The target was an inorganic pyrophosphatase from Actinomycetes, an enzyme that splits pyrophosphate into phosphate. Its binding site ran from the exposed edge of a β-strand, across a cluster of charged residues, to loops bearing aromatic side chains and prolines.

Target sequence: MTSSPDFWRALDQLVDDCPLVVDRPRGMPHPRIAAYVYPLDYGYLDGSHGGDGQGVDVWLGSGGPRVTGVLATVDPFKRDAEVKVLIGCTPDDVRLITEFYAPQPQQFLHVARPTAV

Starting minibinder, 69 residues: QLRVTTRPDAYRRRRRRRRRRRRRRRRRLSSEYRDHILRYAREVAGYSPAELAALAAHLEDLDYDDIDI

Predicted starting complex, target first:
């Protein structure tokens, strides 16, 4: 027993309460660093509060509208740590995201949502 | 229910800041950080030498508050 069902239900509630705004659609470059082209839709939960006063970040995958995990991120150069929500991210979607981050300075840990029994 | 709006935005919502002390108080990207970006651009994005030179100059004007990835 390594994860809290209450944690995942809290994320479900956050997603239910805060609409997802995709402002970095798949295939679109980052506005400041055009070399970083987003492999999946990326955005934020409008009305939520993540780091730096912006909304909680979300990766939207191909697997439907359910929370499937999180990425815990840390960038020691920015001195920043965040929790990014994964919605509908299949294993292939997670692979695309991790390949996107792997050559970048930001580090991450993926935590998959446990399958219900 | 998941409610989704797709609204491409060249600039993520960020707090507008007073500019008078921007360069003196903001943290410029370190040379190590810029090197990571340039390596990515060369090896993943396939940038030409001319594109890399332009990117290098662009990165000199950024600080950590200008990027969220």
């Amino acid at each position: 027993m390594t994860s809290s069902p209450d944690f995942w239900r809290a994320l479900d509630q956050l997603v239910d309460d805060c609409p997802l705004v995709v402002d970095r659609p798949r295939g679109m470059p980052h506005p400041r660093i055009a070399a970083y082209v987003y492999p999946l839709d990326y955005g934020y939960l409008d009305g939520s509060h993540g780091g730096d006063g912006q909304g909680v970040d979300v990766w939207l995958g191909s697997g439907g509208p359910r929370v499937t995990g999180v990425l815990a991120t840390v960038d020691p150069f920015k001195r920043d740590a965040e929790v990014k929500v994964l919605i509908g991210c299949t294993p292939d979607d997670v692979r695309l995201i991790t390949e996107f981050y792997a050559p970048q300075p930001q580090q991450f840990l993926h935590v998959a949502r446990p399958t219900a029994v | 229910q998941l409610r989704v709006t797709t609204r491409p935005d060249a600039y993520r919502r960020r707090r507008r800041r007073r500019r008078r002390r921007r360069r003196r108080r903001r943290r410029r990207l370190s040379s190590e950080y810029r090197d990571h970006i340039l390596r990515y651009a060369r090896e993943v994005a396939g940038y030409s030498p001319a594109e890399l030179a332009a990117l290098a100059a662009h990165l000199e004007d950024l600080d950590y508050d200008d990027i969220d990835i």

All structures and binding outcomes here were model predictions, and experiments might show something different. Each candidate was made from, and compared with, the best design so far, called the template.

## Candidate 1: R13Y, E32N, I69Y

In the starting binder, Arg13's backbone hydrogen-bonded to target Gln54, Glu32 leaned on target Phe77, and Ile69 nestled among target His30, Tyr36 and Phe100. Following R13Y, E32N and I69Y, predicted affinity decreased sharply.

Tyr13 found no steady partner, Asn32 only grazed Phe77, and Tyr69 shifted toward target Ile33 and Gln104. Tyrosine may have been too large for the isoleucine's niche, but any of the three mutations could have hurt. None was kept.

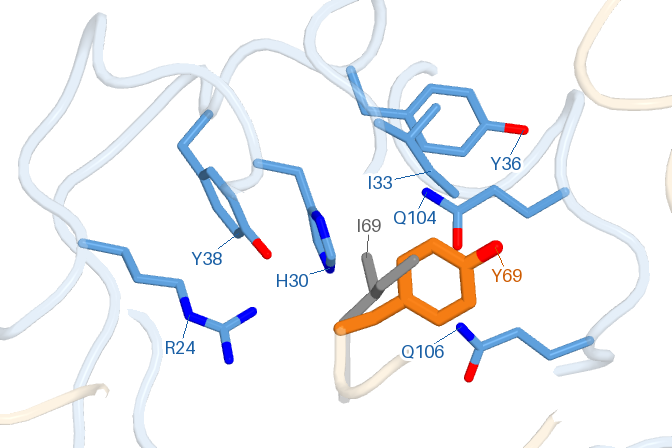
I69Y, with the old side chain in gray, the new one in orange, and target residues including His30, Ile33, Tyr36 and Gln104 in blue. Throughout, dashed lines are the polar contacts of just the one model drawn; the description keeps to bonds found in a majority of the models.

## Candidate 2: R27Q, E32Y, Y64R

Binder Arg27 hydrogen-bonded to the backbone of target Phe77, a residue that binder Glu32 and Tyr64 also touched. With R27Q, E32Y and Y64R, the binder was predicted to hold the target far less firmly.

No reliable pose emerged, so the new contacts were unknown. Changing so much around one phenylalanine may have undone the grip on its loop. The template stayed.

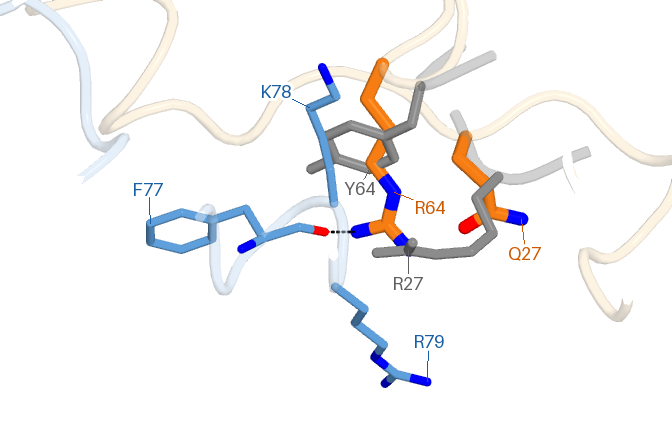
Y64R and R27Q beside target Phe77, Lys78 and Arg79.

## Candidate 3: T5S, P8R

Binder Thr5 paired with the backbone of target Leu20 and Val22, while Pro8 rested on target Pro25 and Met28. Together, T5S and P8R tended to leave computed binding alone.

Ser5 preserved the pairing, which uses only backbone atoms, and Arg8 still reached Met28. That probably explained the tolerance, but neither mutation was adopted.

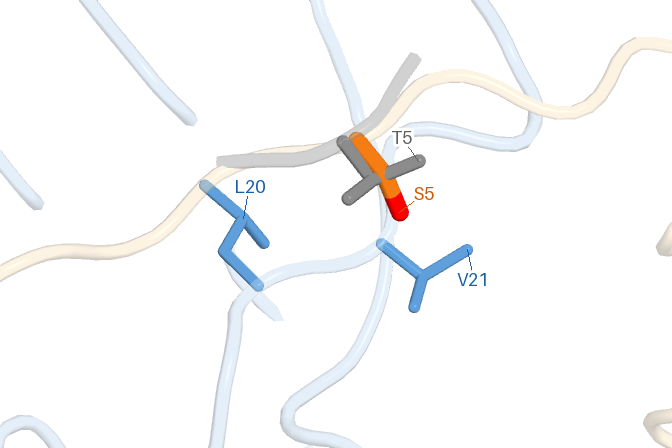
T5S beside target Leu20 and Val21.

## Candidate 4: L2F, Y64H

Binder Leu2 sat against target Leu20, Pro65 and Ile87, and Tyr64 against target Phe77 and Lys78. The predicted affinity of the L2F, Y64H variant sank far below the template's.

Phe2 additionally reached target Val15 and Leu60, and His64 kept the tyrosine's partners, so local contacts did not explain the drop. Losses elsewhere, including binder Arg7's hydrogen bond to target Tyr44, may have contributed. Both mutations were discarded.

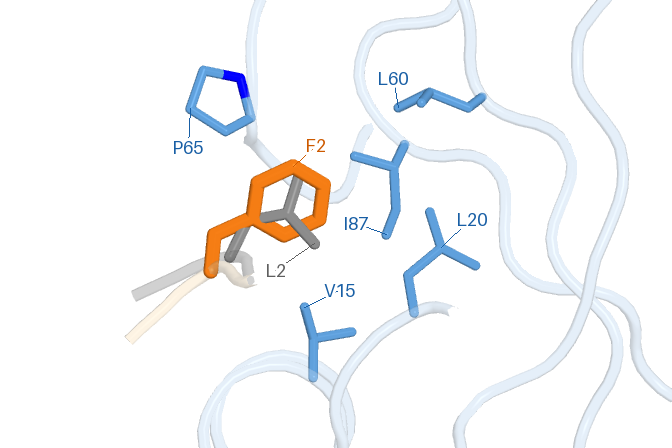
L2F among target Val15, Leu20, Leu60, Pro65 and Ile87.

## Candidate 5: R13Q, Y40W, I69L

Binder Tyr40 lay among target Ala35, Tyr36, Pro103 and Gln104, while Arg13 met target Gln54 and Ile69 occupied its aromatic niche. With R13Q, Y40W and I69L, the modelled complex seemed much more loosely bound.

Leu69 retained the isoleucine's partners, but Gln13 had no lasting contact and Trp40 lost target Tyr36 and Gln104. The bulkier ring perhaps fitted poorly between the loops, though its effect was not isolated. The template was unchanged.

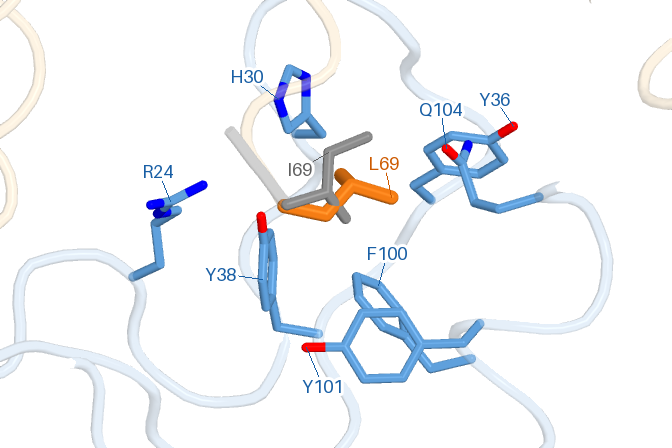
I69L near target His30, Tyr36, Phe100 and Gln104.

## Candidate 6: A45Q, Y64E

Binder Ala45 touched target Ala35, and Tyr64 covered target Phe77 and Lys78. After A45Q and Y64E, computed affinity decreased relative to the template.

Gln45 added a hydrogen bond to Ala35's backbone, but Glu64 lost Phe77, as did binder Arg27's hydrogen bond. A carboxylate was plausibly a poor substitute for a ring beside phenylalanine. The pair was dropped.

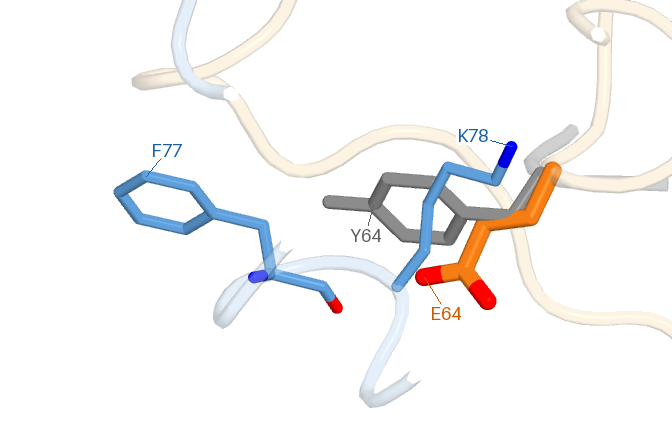
Y64E beside target Phe77 and Lys78.

## Candidate 7: H36I, Y40L, D68N

Binder His36 rested on target Pro105, Tyr40 bridged the target's Ala35 and Pro103 loops, and Asp68 formed a salt bridge with target Arg24. With H36I, Y40L and D68N, the binder was expected to hold the target much less firmly.

It could not be placed with confidence. Removing two rings and a charge may have cost too many anchors at once, and the template remained.

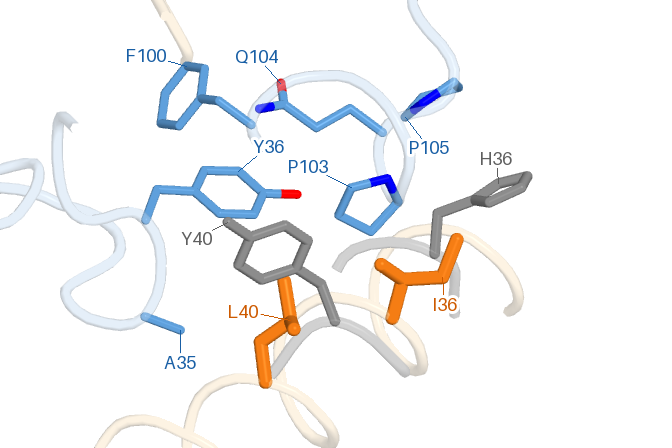
Y40L and H36I near target Ala35, Tyr36, Pro103 and Pro105.

## Candidate 8: Y11R, A45V

Binder Tyr11 lay against target Arg32, and Ala45 against target Ala35. In the predictions, Y11R with A45V tended to leave binding where it was.

Val45 still touched Ala35. Arg11 formed salt bridges with target Asp23 and Asp57, but approached the positive target Arg24, while binder Arg12 lost its packing against Asp23. Gains and losses may have cancelled, and neither mutation was carried forward.

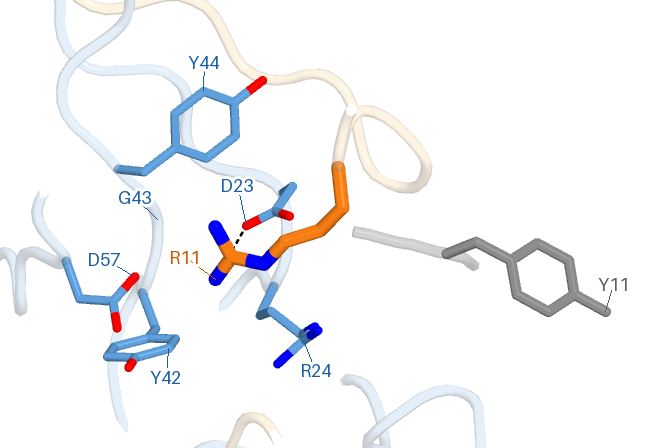
Y11R near target Asp23, Arg24, Tyr44 and Asp57, with the old binder laid onto the new pose.

## Candidate 9: Y40R, V44I

Binder Tyr40 spanned the target's Ala35 and Pro103 loops, whereas Val44 only brushed Pro103. The Y40R, V44I variant's computed affinity fell far below the template's.

Arg40 hydrogen-bonded to the backbone of target Ala102 and Gln104, and Ile44 touched Ala102. However, position 40 no longer reached target Ala35 or Tyr36, suggesting that new bonds to one loop could not replace a ring touching both. The candidate was set aside.

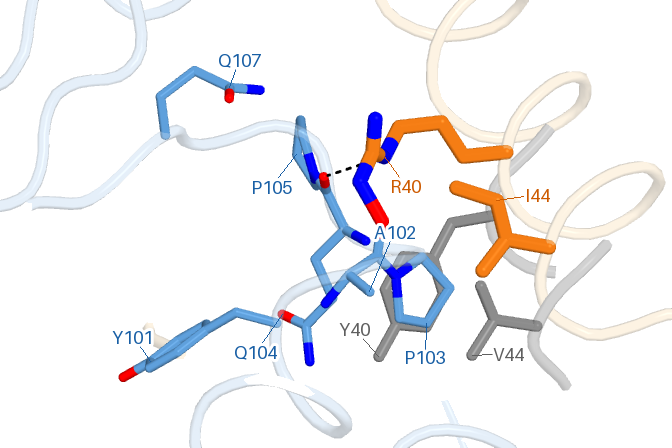
Y40R and V44I near target Ala102, Pro103 and Gln104, with the old binder laid onto the new pose.

## Candidate 10: L2V, V44A

L2V shortened the binder leucine touching target Leu20, Pro65 and Ile87, and V44A trimmed the valine skimming target Pro103. With both, the predicted complex seemed more loosely bound.

Val2 traded target Leu20 for Val15, and Ala44 made no stable contact. Nearby, binder Tyr40 lost target Gln104 and Ala45 lost target Ala35, so the helix may have sat less snugly. Neither mutation was retained.

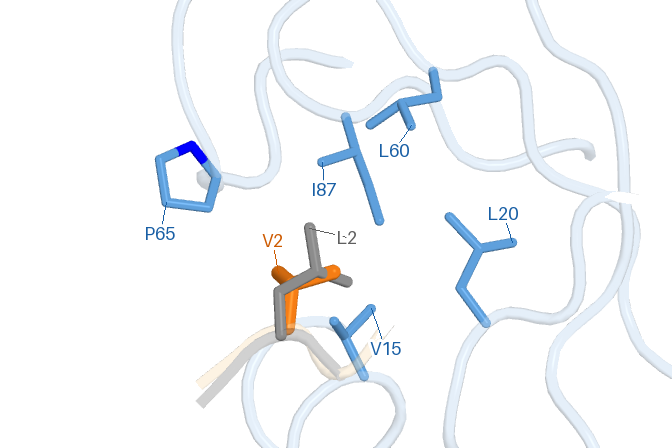
L2V among target Val15, Leu20, Pro65 and Ile87.

## Candidate 11: Q1I, V4I, A41T

Binder Gln1's backbone bonded to target Asp16, Val4 touched target Leu20, and Ala41 just reached target Ala35. Following Q1I, V4I and A41T, predicted affinity decreased steeply.

Ile1 lost the hydrogen bond, Ile4 kept Leu20, and Thr41 pressed against Ala35. Binder Ile37 and Tyr40 both lost some packing, perhaps through crowding by the threonine, although the cause remained uncertain. The template stood.

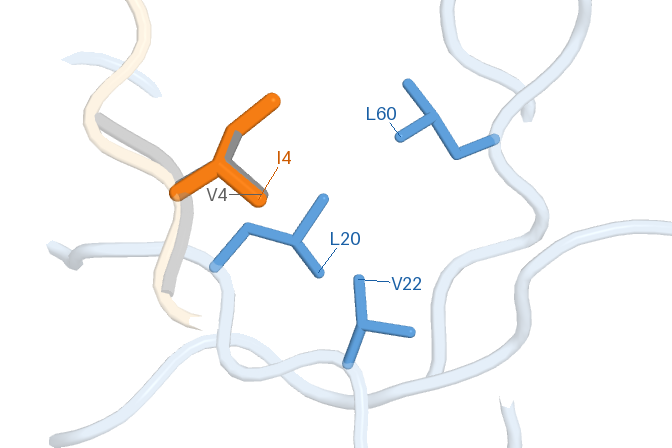
V4I beside target Leu20, Val22 and Leu60.

## Candidate 12: L2T, D66S

Binder Leu2 occupied the hydrophobic patch around target Ile87, while Asp66 lay at the fringe of target His30 and Arg32. With L2T and D66S, the modelled binder held the target about as firmly.

Thr2 touched only target Val15, and Ser66's backbone bonded to Arg32. Either the leucine's packing mattered little or gains at Arg32 offset its loss. The mutations were not adopted.

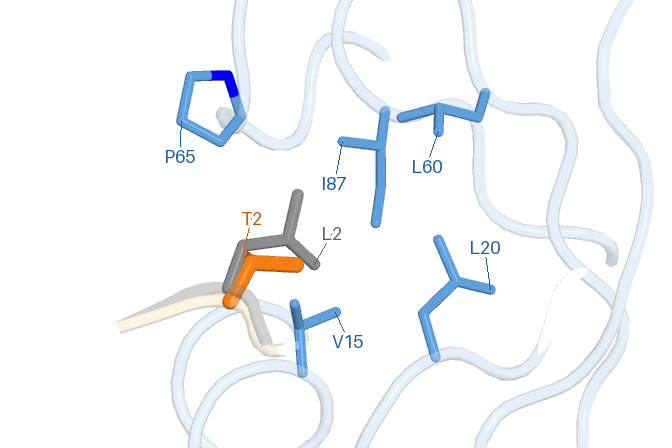
L2T near target Val15, Leu20, Pro65 and Ile87.

## Candidate 13: R3P, R7A, D66E

Binder Arg3 hydrogen-bonded to target Asp16, Asp17 and Leu20, Arg7 to target Val22 and Tyr44, and Asp66 hovered near target Arg32. The combination of R3P, R7A and D66E tended to leave predicted binding unchanged.

Pro3 gave up its position's hydrogen bonds, Ala7 kept only the backbone pairing with Val22, and Glu66 formed a salt bridge with Arg32. The two arginines appeared dispensable, unless that bridge compensated. The template stayed in place.

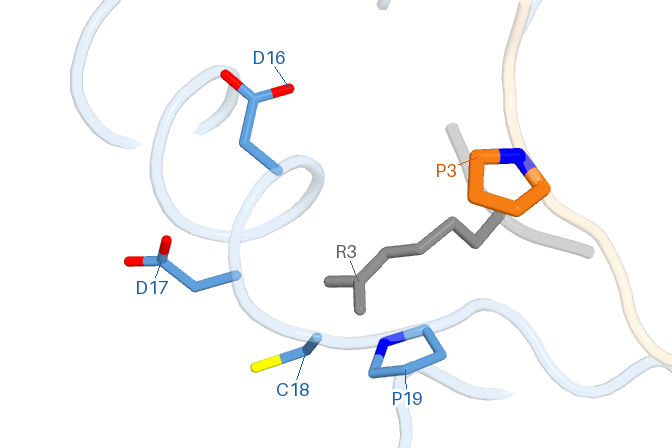
R3P beside target Asp16, Asp17, Cys18 and Pro19.

## Candidate 14: R14H, E32V, Y40P

Binder Arg14 sat near the like charge of target Arg32, Glu32 touched target Phe77, and Tyr40 lay between target Tyr36 and Pro103. The expected affinity of the R14H, E32V, Y40P variant sank far below the template's.

There was no trustworthy pose to inspect. Proline removed the aromatic ring and may also have distorted the helix, since it cannot donate a backbone hydrogen bond. All three mutations were discarded.

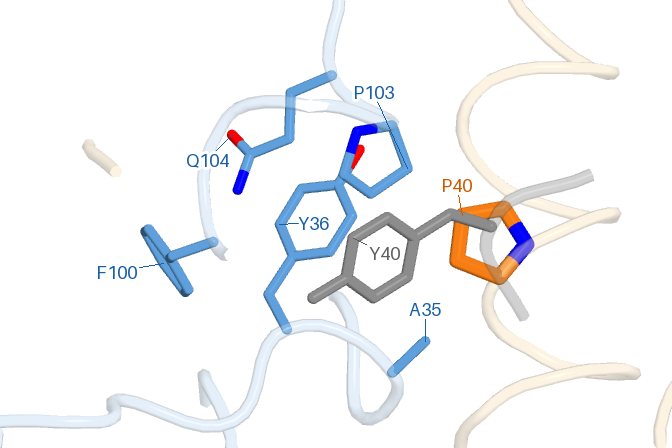
Y40P near target Ala35, Tyr36, Pro103 and Gln104.

## Candidate 15: Y11W, R12E, A45S

Binder Tyr11 touched target Arg32, and Ala45 touched target Ala35. Binder Arg12 formed salt bridges with target Asp23 and Asp57, close to target Arg24. With Y11W, R12E and A45S, the modelled complex seemed more tightly bound.

Trp11 spread across target Asp23, Arg24, His30, Pro31 and Arg32. Glu12 paired with Arg32, while binder Arg14 took over the bridge to Asp23, and Ser45 hydrogen-bonded to Ala35's backbone. A broader ring and better-matched charges probably helped, though no mutation could be credited alone. This candidate became the template.

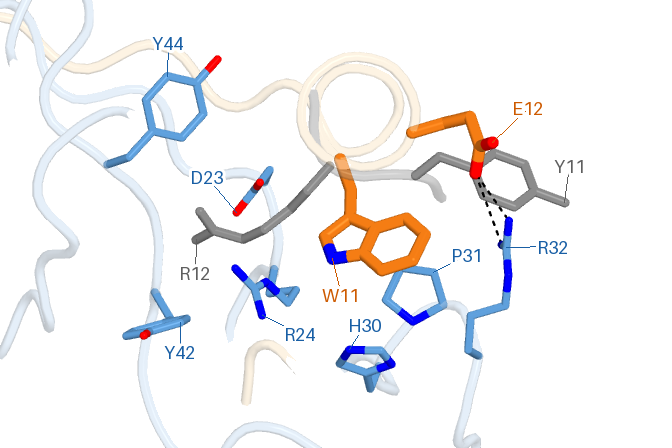
R12E and Y11W among target Asp23, Arg24, His30, Pro31 and Arg32.

## Candidate 16: R15L, H36Y

In the new template, binder Arg15 lay near the positive target Arg32, and His36 rested on target Pro105. Following R15L and H36Y, predicted affinity increased.

Leu15 hardly touched Arg32, while the binder's new Tyr36 reached target Phe77 as well as Pro105. Relief of repulsion, extra aromatic packing or both could have accounted for the gain. Both mutations joined the template.

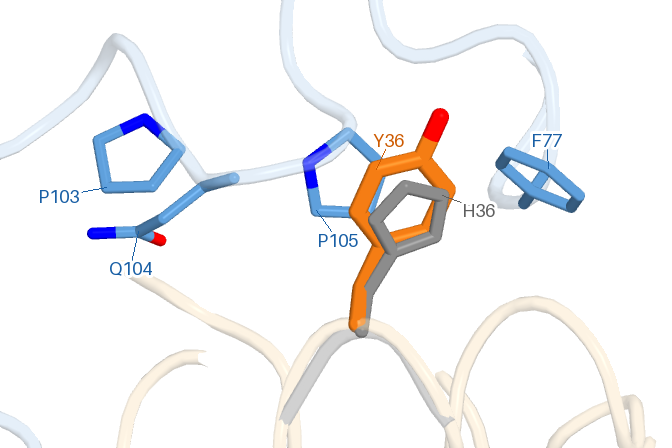
H36Y beside target Phe77, Pro103, Gln104 and Pro105.

## Candidate 17: A10S, R14Y

Binder Ala10 skimmed target Val21, Asp23 and Tyr44. Binder Arg14 now formed salt bridges with target Asp23 and Asp57, lay against Tyr44 and bonded to the backbone of target Gly55. With A10S and R14Y, the binder was predicted to hold the target less firmly.

Neither new residue kept a steady contact, and binder Trp11 lost target Asp23 and Arg24. Removing the positive partner of the aspartates was the likeliest cause. The mutations were not kept.

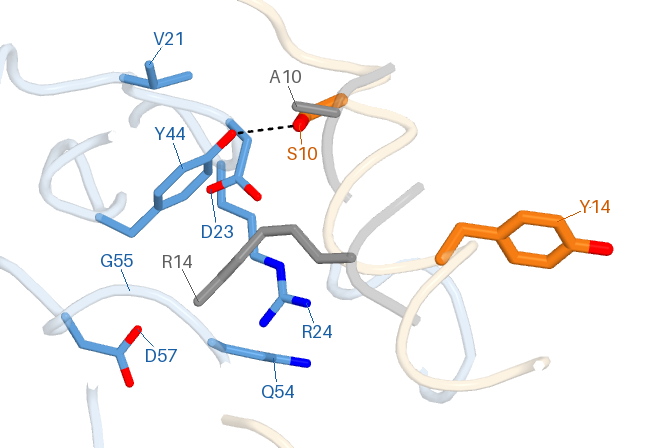
R14Y and A10S near target Val21, Asp23, Tyr44, Gly55 and Asp57.

## What the predictions favored

The best design was candidate 16, carrying Y11W, R12E, R15L, H36Y and A45S. It was predicted to bind far better than the starting design, with a confidently modelled interface.

Final sequence: QLRVTTRPDAWERRLRRRRRRRRRRRRRLSSEYRDYILRYAREVSGYSPAELAALAAHLEDLDYDDIDI

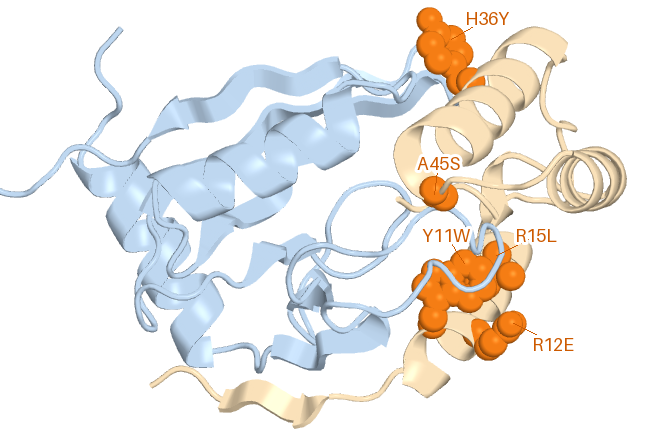
The whole final complex, with the target in pale blue, the binder in pale orange, and side chains that differ from the start as orange spheres.

At the target's charged cluster, the predictions favored a broad ring at binder position 11, an acid at 12 facing target Arg32, an arginine at 14 facing target Asp23 and Asp57, and an uncharged residue at 15. These preferences emerged in combination, so their separate worth remained unknown.

Over the target's loops, they favored tyrosines: binder positions 33 and 36 against target Phe77 and Pro105, 64 against target Phe77 and Lys78, and 40 between target Tyr36 and Pro103. A small hydrogen-bonding residue at binder position 45 suited target Ala35. In the binder's tail, the favored design kept an acid at 68 for target Arg24 and an isoleucine at 69 for the aromatic niche. The binder's opening strand paired with target Leu20 and Val22 through its backbone and tolerated several side-chain changes.

The predictions argued against replacing binder Glu32, Tyr40, Tyr64 or Ile69, since every candidate that did so fared worse, although always alongside other mutations. They also suggested avoiding a crowd of positive charges around target Arg32, or leaving target Asp23 and Asp57 without a positive partner.